Designing a nanobody against an Actinoplanes response regulator

The target is a response regulator from Actinoplanes, or possibly one domain of it.

Target sequence: MADILVAENVLDLQDVLRRLFQRARHEVRVTGNGTDTLEQALEQAPDLLVMNPALPEIDGLEVCRRLRADLRTRDVPILILSVHQYPAEKDAARQAGADEYLGKPFHPAELLSRARVLLARNTG

Starting nanobody, numbered sequentially rather than by an antibody scheme: QVQLQESGGGLVQAGGSLRLSCAASGNTSSILIIGWYRQAPGKEREFVAGIIFEFDRYADSVKGRFTISRDNAKNTVYLQMNSLKPEDTAVYYCAARTWYSPDSYWGQGTQVTVSS

Structure prediction before any mutation:
């Protein structure tokens, strides 16, 4: 069981992501913009952040940079979910501090598998 | 690049059943959400039912009476409407959203009329 923060501004997808991780027996917090994502992560560092990089207010790559700059959150695993599939976008996410990048469209099983790997890093 | 075409509407007596079909064509692999909305005369279009991944959702007013389903081999989504009431009278629209745009694709609508 882990604490997962899901940052996604498309509300139907946000709800489905929450339900997918809850069915996998995780505790889930959801946010719809970068400001709330940063605030909630800094208040209580999640075990995993799953994030759309195209968040309103503060964009997701800037959220990554700020989390990496703060001692409370600099080791939080970050999984980016994005429609962008070009190498430059992947490289920008990695340089901002993301650990994994999963392209949309994706299958739910692939998301859960990637999340499991990232969560295992924290215990090892 | 997604086209939606509804069928199956008609006139039915209260308590009856009707099944609507929505055939999707074009770039159907891009669809994230597909479902049904309805609009009664003089009212705003309202959500009825939808599918995203393996999850279905229903408006409170239709829970227990309507069932959404799909046949992926035919790229078709169905709305089974049971225990129909006069207040279900509306034009029913199939709608889809893709992974790539917040904008919805809409069909032309099919009329459902439930008489007393």
């Amino acid at each position: 069981m882990a604490d997962i923060l899901v940052a996604e501004n498309v509300l139907d997808l946000q709800d489905v992501l929450r339900r997918l991780f809850q069915r996998a027996r995780h505790e889930v917090r959801v946010t719809g913009n970068g400001t709330d994502t940063l605030e909630q992560a800094l208040e209580q560092a999640p075990d995993l952040l799953v994030m759309n990089p195209a968040l309103p207010e503060i964009d997701g790559l800037e959220v990554c940079r700020r989390l990496r700059a703060d001692l409370r959150t600099r080791d939080v695993p970050i999984l980016i979910l994005s429609v962008h599939q070009y190498p430059a976008e992947k490289d920008a996410a990695r340089q901002a501090g993301a650990d994994e990048y999963l392209g949309k469209p994706f299958h739910p099983a692939e998301l859960l598998s990637r999340a499991r790997v990232l969560l295992a890093r924290n215990t090892g | 690049q997604v086209q939606l075409q509804e069928s199956g509407g008609g006139l039915v007596q209260a308590g009856g059943s009707l099944r609507l079909s929505c055939a999707a064509s074009g770039n159907t692999s891009s669809i994230l959400i597909i479902g049904w909305y309805r609009q009664a005369p003089g009212k705003e279009r309202e959500f009825v039912a939808g599918i995203i991944f393996e999850f279905d959702r229903y408006a409170d007013s239709v829970k227990g009476r309507f069932t959404i389903s799909r046949d992926n081999a035919k790229n078709t989504v169905y709305l089974q409407m049971n225990s129909l009431k006069p207040e279900d009278t509306a034009v029913y629209y199939c709608a889809a959203r893709t992974w790539y745009s917040p904008d919805s694709y809409w069909g032309q609508g099919t009329q459902v009329t439930v008489s007393s």

All structures and outcomes here are predicted rather than measured, and real binding may differ.

Problem 1. The starting nanobody is the first baseline. What do F55I in CDR2 and W99V in CDR3 do to it?

Solution. The pair is predicted to impair binding greatly. Binder Phe55 lies against the target's helical Val16, Arg19, Leu20 and Arg23, while binder Trp99 rests on its loop residues Lys104, Pro105 and Phe106. With smaller, branched side chains, the nanobody has no reliable placement. Lost aromatic surface is a likely cause, at either site or both.

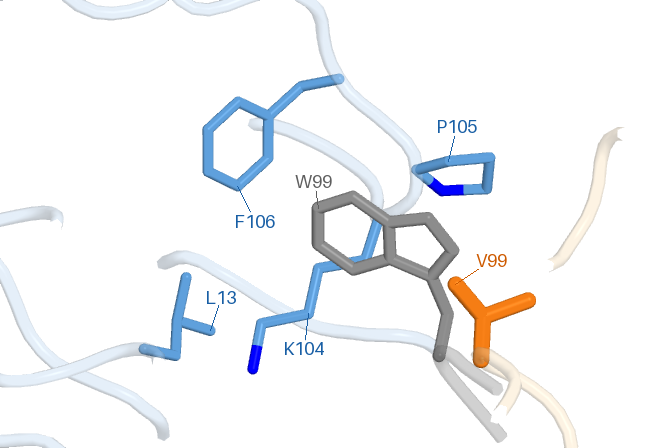
W99V is overlaid on the baseline pose near target Lys104, Pro105 and Phe106, with the old side chain gray, the new one orange and target residues blue. The close-ups each come from a single predicted structure, whose polar contacts are dashed; some don't hold up in repeat predictions, and the text doesn't count them.

Problem 2. How does the nanobody fare with E54N and F55W in CDR2, plus Y100D in CDR3?

Solution. It scores far below the baseline, and its pose is uncertain. Binder Glu54 gives up the charge that pairs with target Arg23, and binder Tyr100 the ring that meets target Val83 and Pro105. Position 55 also grows, so the causes cannot be separated.

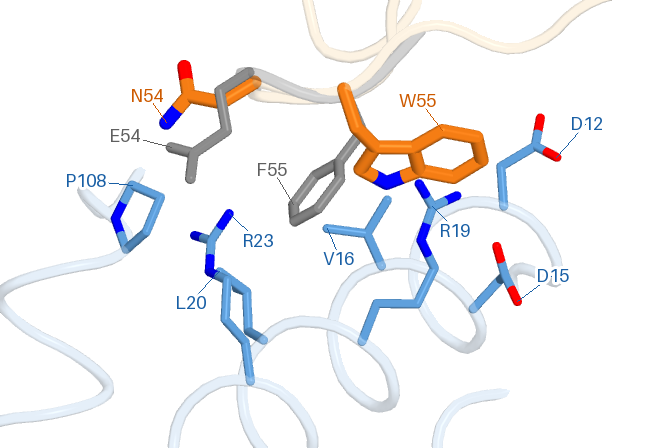
F55W and E54N are overlaid on the baseline pose near target Val16, Arg19, Leu20 and Arg23.

Problem 3. What follows from F53W alone, in CDR2?

Solution. The modelled interface improves, and F53W enters the baseline. Binder Phe53 contacts target Val16, Leu20, Phe106 and Pro108. Tryptophan exchanges Leu20 for Leu17 and keeps the rest, while binder Ile52 loses contact with target Leu13. The larger ring may fill this hydrophobic patch more fully.

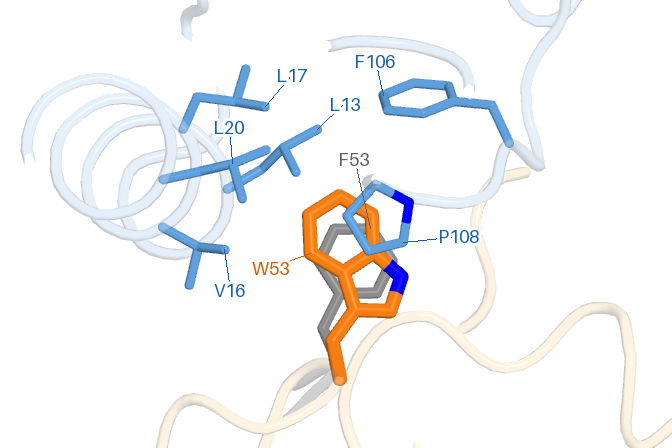
F53W is shown among target Val16, Leu17, Leu20, Phe106 and Pro108.

Problem 4. What happens when S29I in CDR1 accompanies F55W and R57Y in CDR2?

Solution. The modelled interface deteriorates sharply, leaving no dependable pose. Binder Ser29 only grazes target Pro105, but binder Arg57 makes a salt bridge with target Asp12 that tyrosine cannot replace. That loss or the added bulk at position 55 could be responsible.

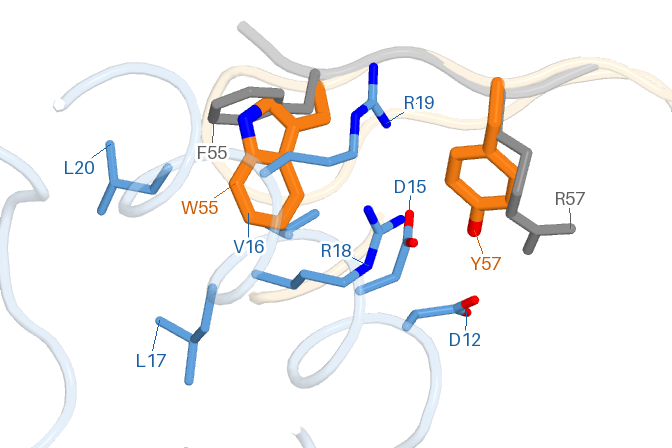
F55W and R57Y are overlaid on the baseline pose near target Asp12, Val16, Arg19 and Leu20.

Problem 5. What does S29L do by itself?

Solution. Predicted binding is essentially unchanged, and the baseline keeps Ser29. The serine brushes target Pro105, whereas leucine finds no lasting partner, so its extra hydrophobic surface apparently goes unused.

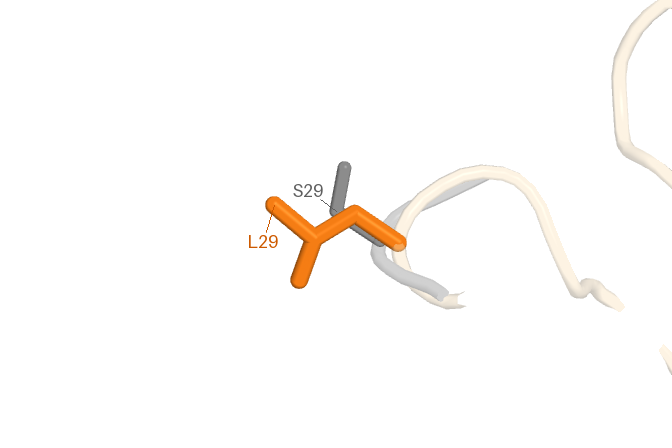
S29L is shown with no target residue near enough to draw.

Problem 6. How do R57I and Y100F affect the design?

Solution. Together they score far below the baseline, with no trustworthy placement. Isoleucine cannot keep binder Arg57's salt bridge to target Asp12. Phenylalanine drops the hydroxyl of binder Tyr100 but retains the ring that lies against target Val83. The lost charge seems the likelier cause, though it is not tested alone.

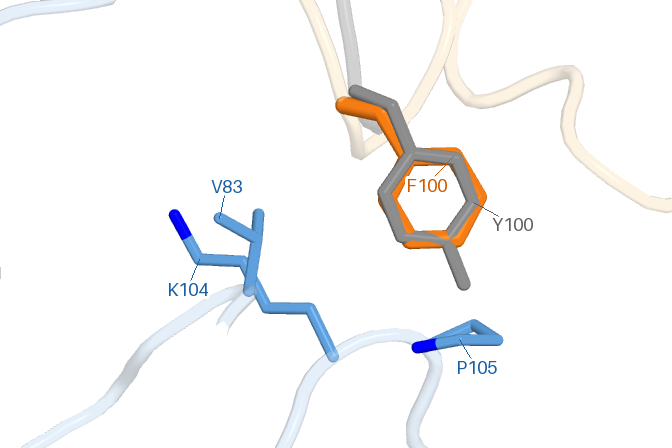
Y100F appears beside target Val83, Lys104 and Pro105.

Problem 7. What is the effect of L32I in CDR1 with I52F and E54D in CDR2?

Solution. These substitutions are predicted to impair binding severely. In the baseline, binder Leu32 skims target Leu13, Ile52 sits against target Asp12 and Val16, and Glu54 pairs with target Arg23. A ring at position 52 might crowd the helix, but the variant's pose is too uncertain to tell.

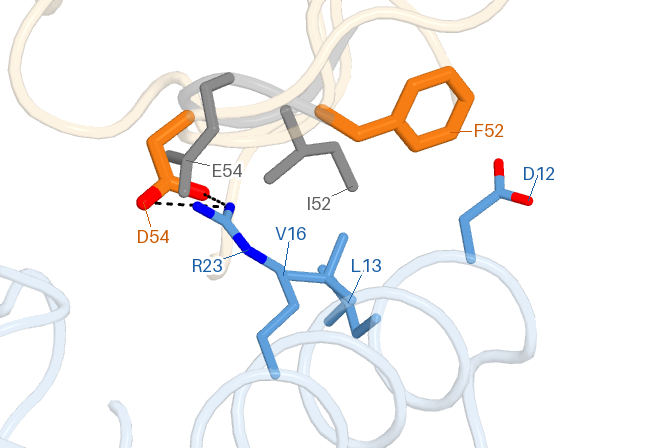
I52F and E54D are drawn with target Asp12, Leu13, Val16 and Arg23.

Problem 8. How does F55K alone compare with the baseline?

Solution. It scores far lower and has no settled pose. A flexible, positive side chain replaces the ring covering target Val16, Arg19, Leu20 and Arg23. This probably sacrifices packing while bringing like charge close to the arginines.

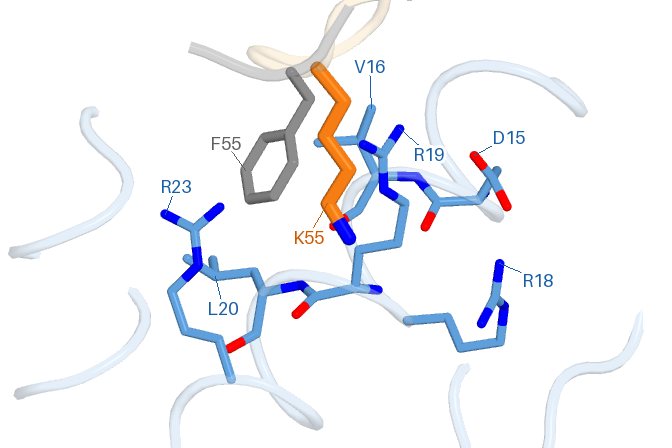
F55K is overlaid on the baseline pose near target Val16, Arg19, Leu20 and Arg23.

Problem 9. What comes of W53N and D56R in CDR2, together with R97Q in CDR3?

Solution. The modelled interface deteriorates greatly, and the nanobody cannot be placed reliably. Small, polar asparagine is unlikely to match binder Trp53 against target Val16, Leu17, Phe106 and Pro108. Binder Asp56 has a backbone hydrogen bond to target Arg19, which might repel an incoming arginine. Binder Arg97 only skirts target Val10 and Asp12 in this baseline. No single cause is isolated.

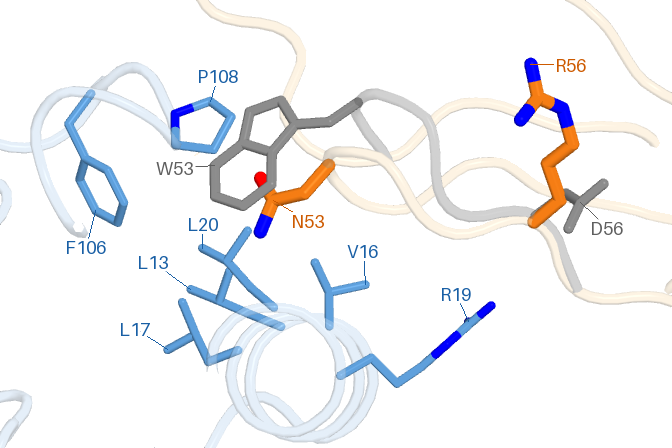
W53N and D56R are overlaid on the baseline pose near target Val16, Leu17, Arg19 and Phe106.

Problem 10. What does F55W do without other substitutions?

Solution. It is predicted to impair binding greatly. Binder Phe55's fit against target Val16, Arg19, Leu20 and Arg23 gives way to an uncertain pose. Aromatic character alone seems insufficient, and tryptophan may be too large or the wrong shape. This substitution could suffice to explain rounds 2 and 4, although its companions may also do harm.

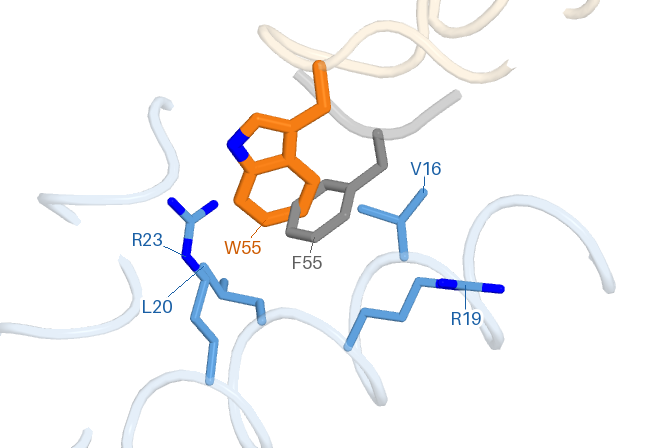
F55W is shown with target Val16, Arg19, Leu20 and Arg23.

Problem 11. How does the design respond to I33V in CDR1 and D56T in CDR2?

Solution. It scores above the baseline, and both substitutions carry forward. Binder Val33 touches target Asp12 more lightly than isoleucine does, Thr56 keeps the backbone hydrogen bond to target Arg19, and binder Leu32 now settles against target Leu13. Trimming position 33 may let CDR1 seat better, but neither substitution can be credited alone.

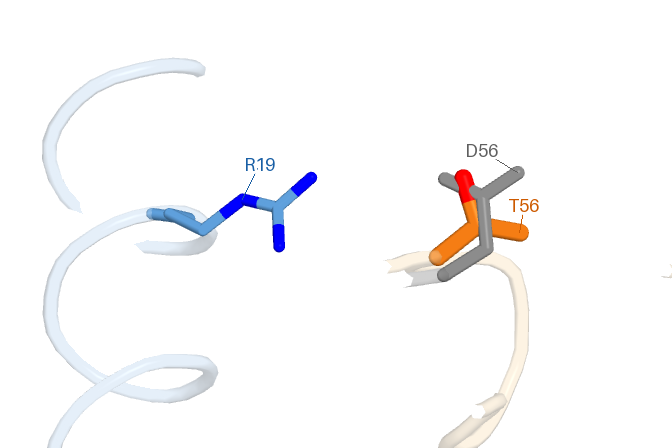
D56T appears beside target Arg19.

Problem 12. What results from I52Y with R97H?

Solution. The modelled interface deteriorates markedly. Binder Tyr52 stays against target Val16, leaves Asp12, leans on Arg19 and hydrogen bonds to Asp15 and Arg19. Binder Val33, Trp53 and Tyr100 also gain packing with target Asp12, Leu20 and Pro105, respectively. However, the salt bridge that binder Arg97 makes with target Asp12 in this baseline becomes a histidine hydrogen bond, and binder Phe55 loses target Val16. Those losses may outweigh the new contacts.

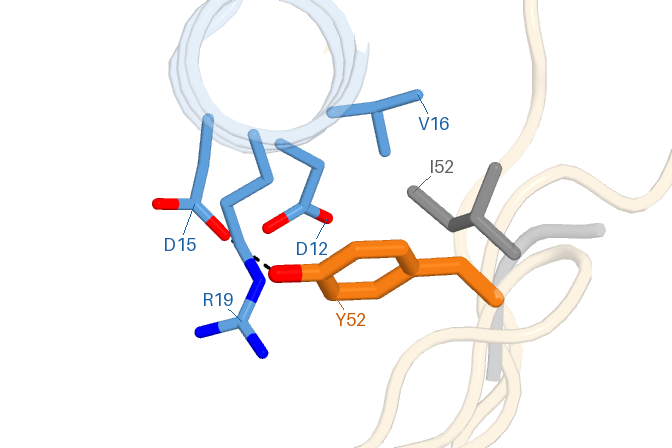
I52Y is drawn with target Asp12, Asp15, Val16 and Arg19.

Problem 13. What do T28I in CDR1, E54D in CDR2 and S104Y in CDR3 do together?

Solution. They are predicted to improve binding, and all three join the baseline. Binder Asp54 keeps the salt bridge to target Arg23 with a shorter side chain. Binder position 104 gains a glancing contact with target Asp12, position 28 has no steady partner before or after, and Arg97 loses its bridge to target Asp12. These contacts do not clearly explain the gain. Since E54D is tolerated here, suspicion in round 7 shifts toward L32I or I52F.

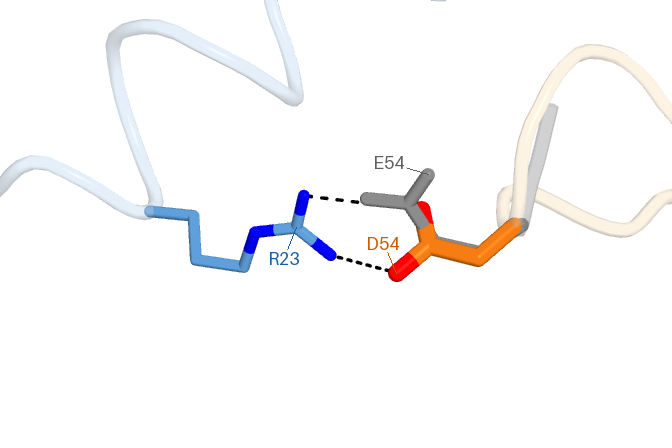
E54D is shown beside target Arg23.

Problem 14. How do R97F and Y104H, both in CDR3, compare with the baseline?

Solution. The pair scores below it. Binder Arg97 lightly touches target Val10, as binder Tyr104 does target Asp12, and neither replacement holds a steady contact. These peripheral touches may matter, or the substitutions may alter the loop's shape.

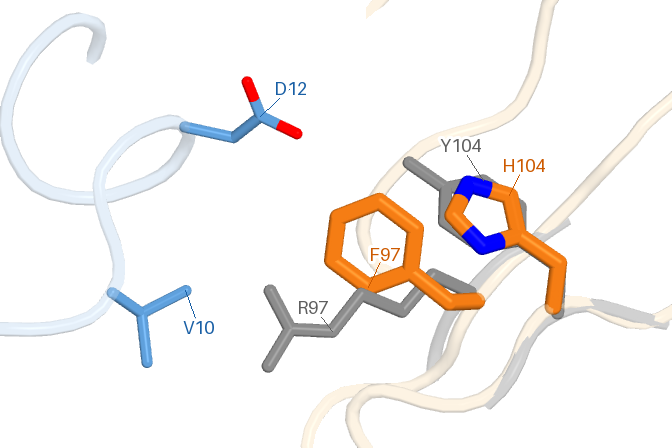
R97F and Y104H appear with target Val10 and Asp12.

Problem 15. What happens with V33Y in CDR1, plus S101G and D103E in CDR3?

Solution. The variant scores about level with the baseline and is not kept. Binder position 33 still just grazes target Asp12, while positions 101 and 103 remain without stable contacts. Target Asp12 switches its salt bridge from binder Arg57 to Arg97, which may be an even exchange.

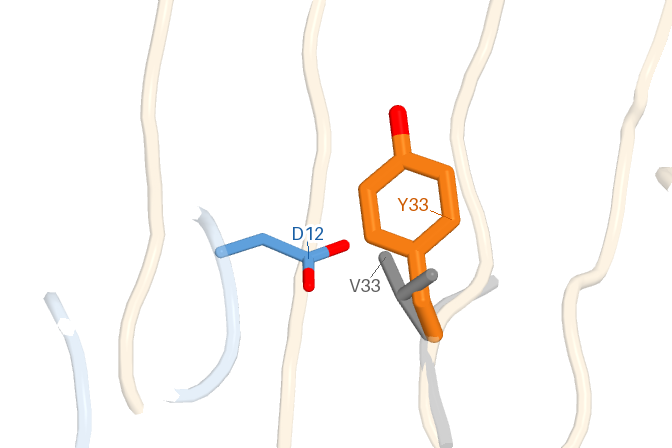
V33Y is drawn beside target Asp12.

Problem 16. What is the effect of D54T alone?

Solution. The modelled interface deteriorates. Binder Asp54's salt bridge with target Arg23 is reduced to a faint touch from neutral threonine. With no other substitution present, this suggests that the negative charge is useful.

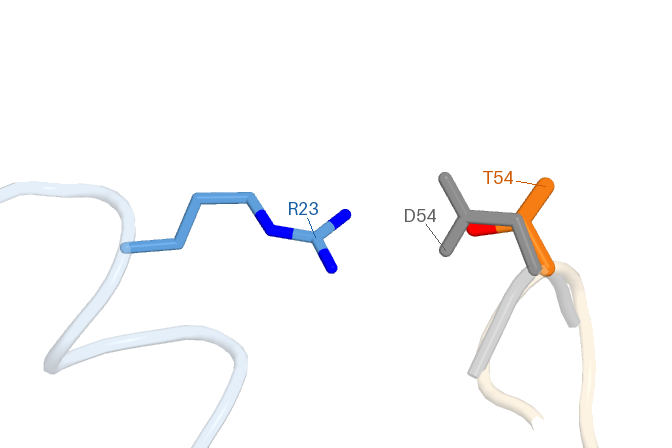
D54T appears next to target Arg23.

Problem 17. How does the nanobody fare with I52L, F55Y and R97P?

Solution. It scores far below the baseline and lacks a reliable pose. Leucine changes the branching against target Asp12 and Val16, and tyrosine adds a hydroxyl to the ring facing target Val16, Arg19, Leu20 and Arg23. Proline replaces an arginine that brushes target Val10 and could distort CDR3. Any of these may contribute.

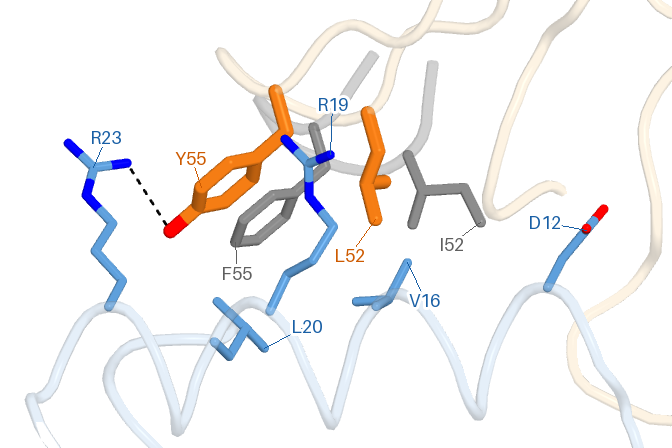
F55Y and I52L are shown with target Asp12, Val16, Arg19, Leu20 and Arg23.

Problem 18. What follows from L32I with D54F?

Solution. The pair is predicted to impair binding severely, and no clear pose emerges. Phenylalanine cannot make binder Asp54's salt bridge to target Arg23, and isoleucine may disturb binder Leu32's fit against target Leu13. The drop exceeds that for D54T, suggesting that the ring's bulk or L32I adds to the cost of losing the charge.

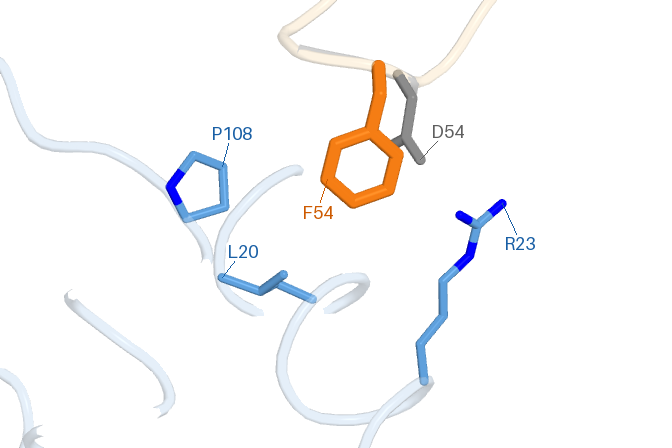
D54F is drawn with target Leu20, Arg23 and Pro108.

The best design comes from round 13 and carries T28I, I33V, F53W, E54D, D56T and S104Y. It scores far above the starting nanobody, and its interface is predicted with confidence.

Final sequence: QVQLQESGGGLVQAGGSLRLSCAASGNISSILVIGWYRQAPGKEREFVAGIIWDFTRYADSVKGRFTISRDNAKNTVYLQMNSLKPEDTAVYYCAARTWYSPDYYWGQGTQVTVSS

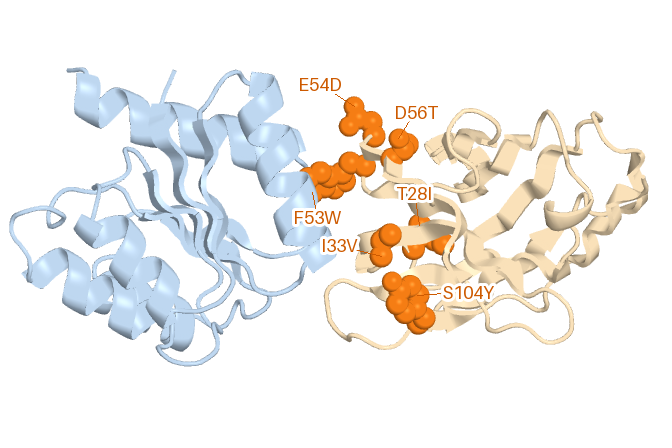
The final complex shows the target in pale blue and the binder in pale orange, with side chains that differ from the start as orange spheres.

Against this target, the predictions favor a CDR2 with closely fitted hydrophobic side chains. Binder position 53 does better with tryptophan than phenylalanine against target Val16, Phe106 and Pro108, the only gain traced to a single substitution. Position 55 favors phenylalanine against target Val16, Arg19, Leu20 and Arg23. The best design also keeps binder Ile52 on target Asp12 and Val16, Leu32 on target Leu13, Trp99 across target Leu13, Lys104, Pro105 and Phe106, and Tyr100 on target Val83. These four are changed only in combinations, so their individual needs are less certain.

Around that core, the predictions favor complementary charge: an acidic side chain at binder position 54 for target Arg23, and an arginine, here binder Arg57, for target Asp12. Binder position 56 holds target Arg19 through a backbone hydrogen bond and accepts threonine. The predictions argue against lysine or tryptophan at position 55 and against removing the charge at 54. More tentatively, they disfavor rings at 52, uncharged residues at 57, and small replacements for the aromatic side chains at 53, 99 and 100.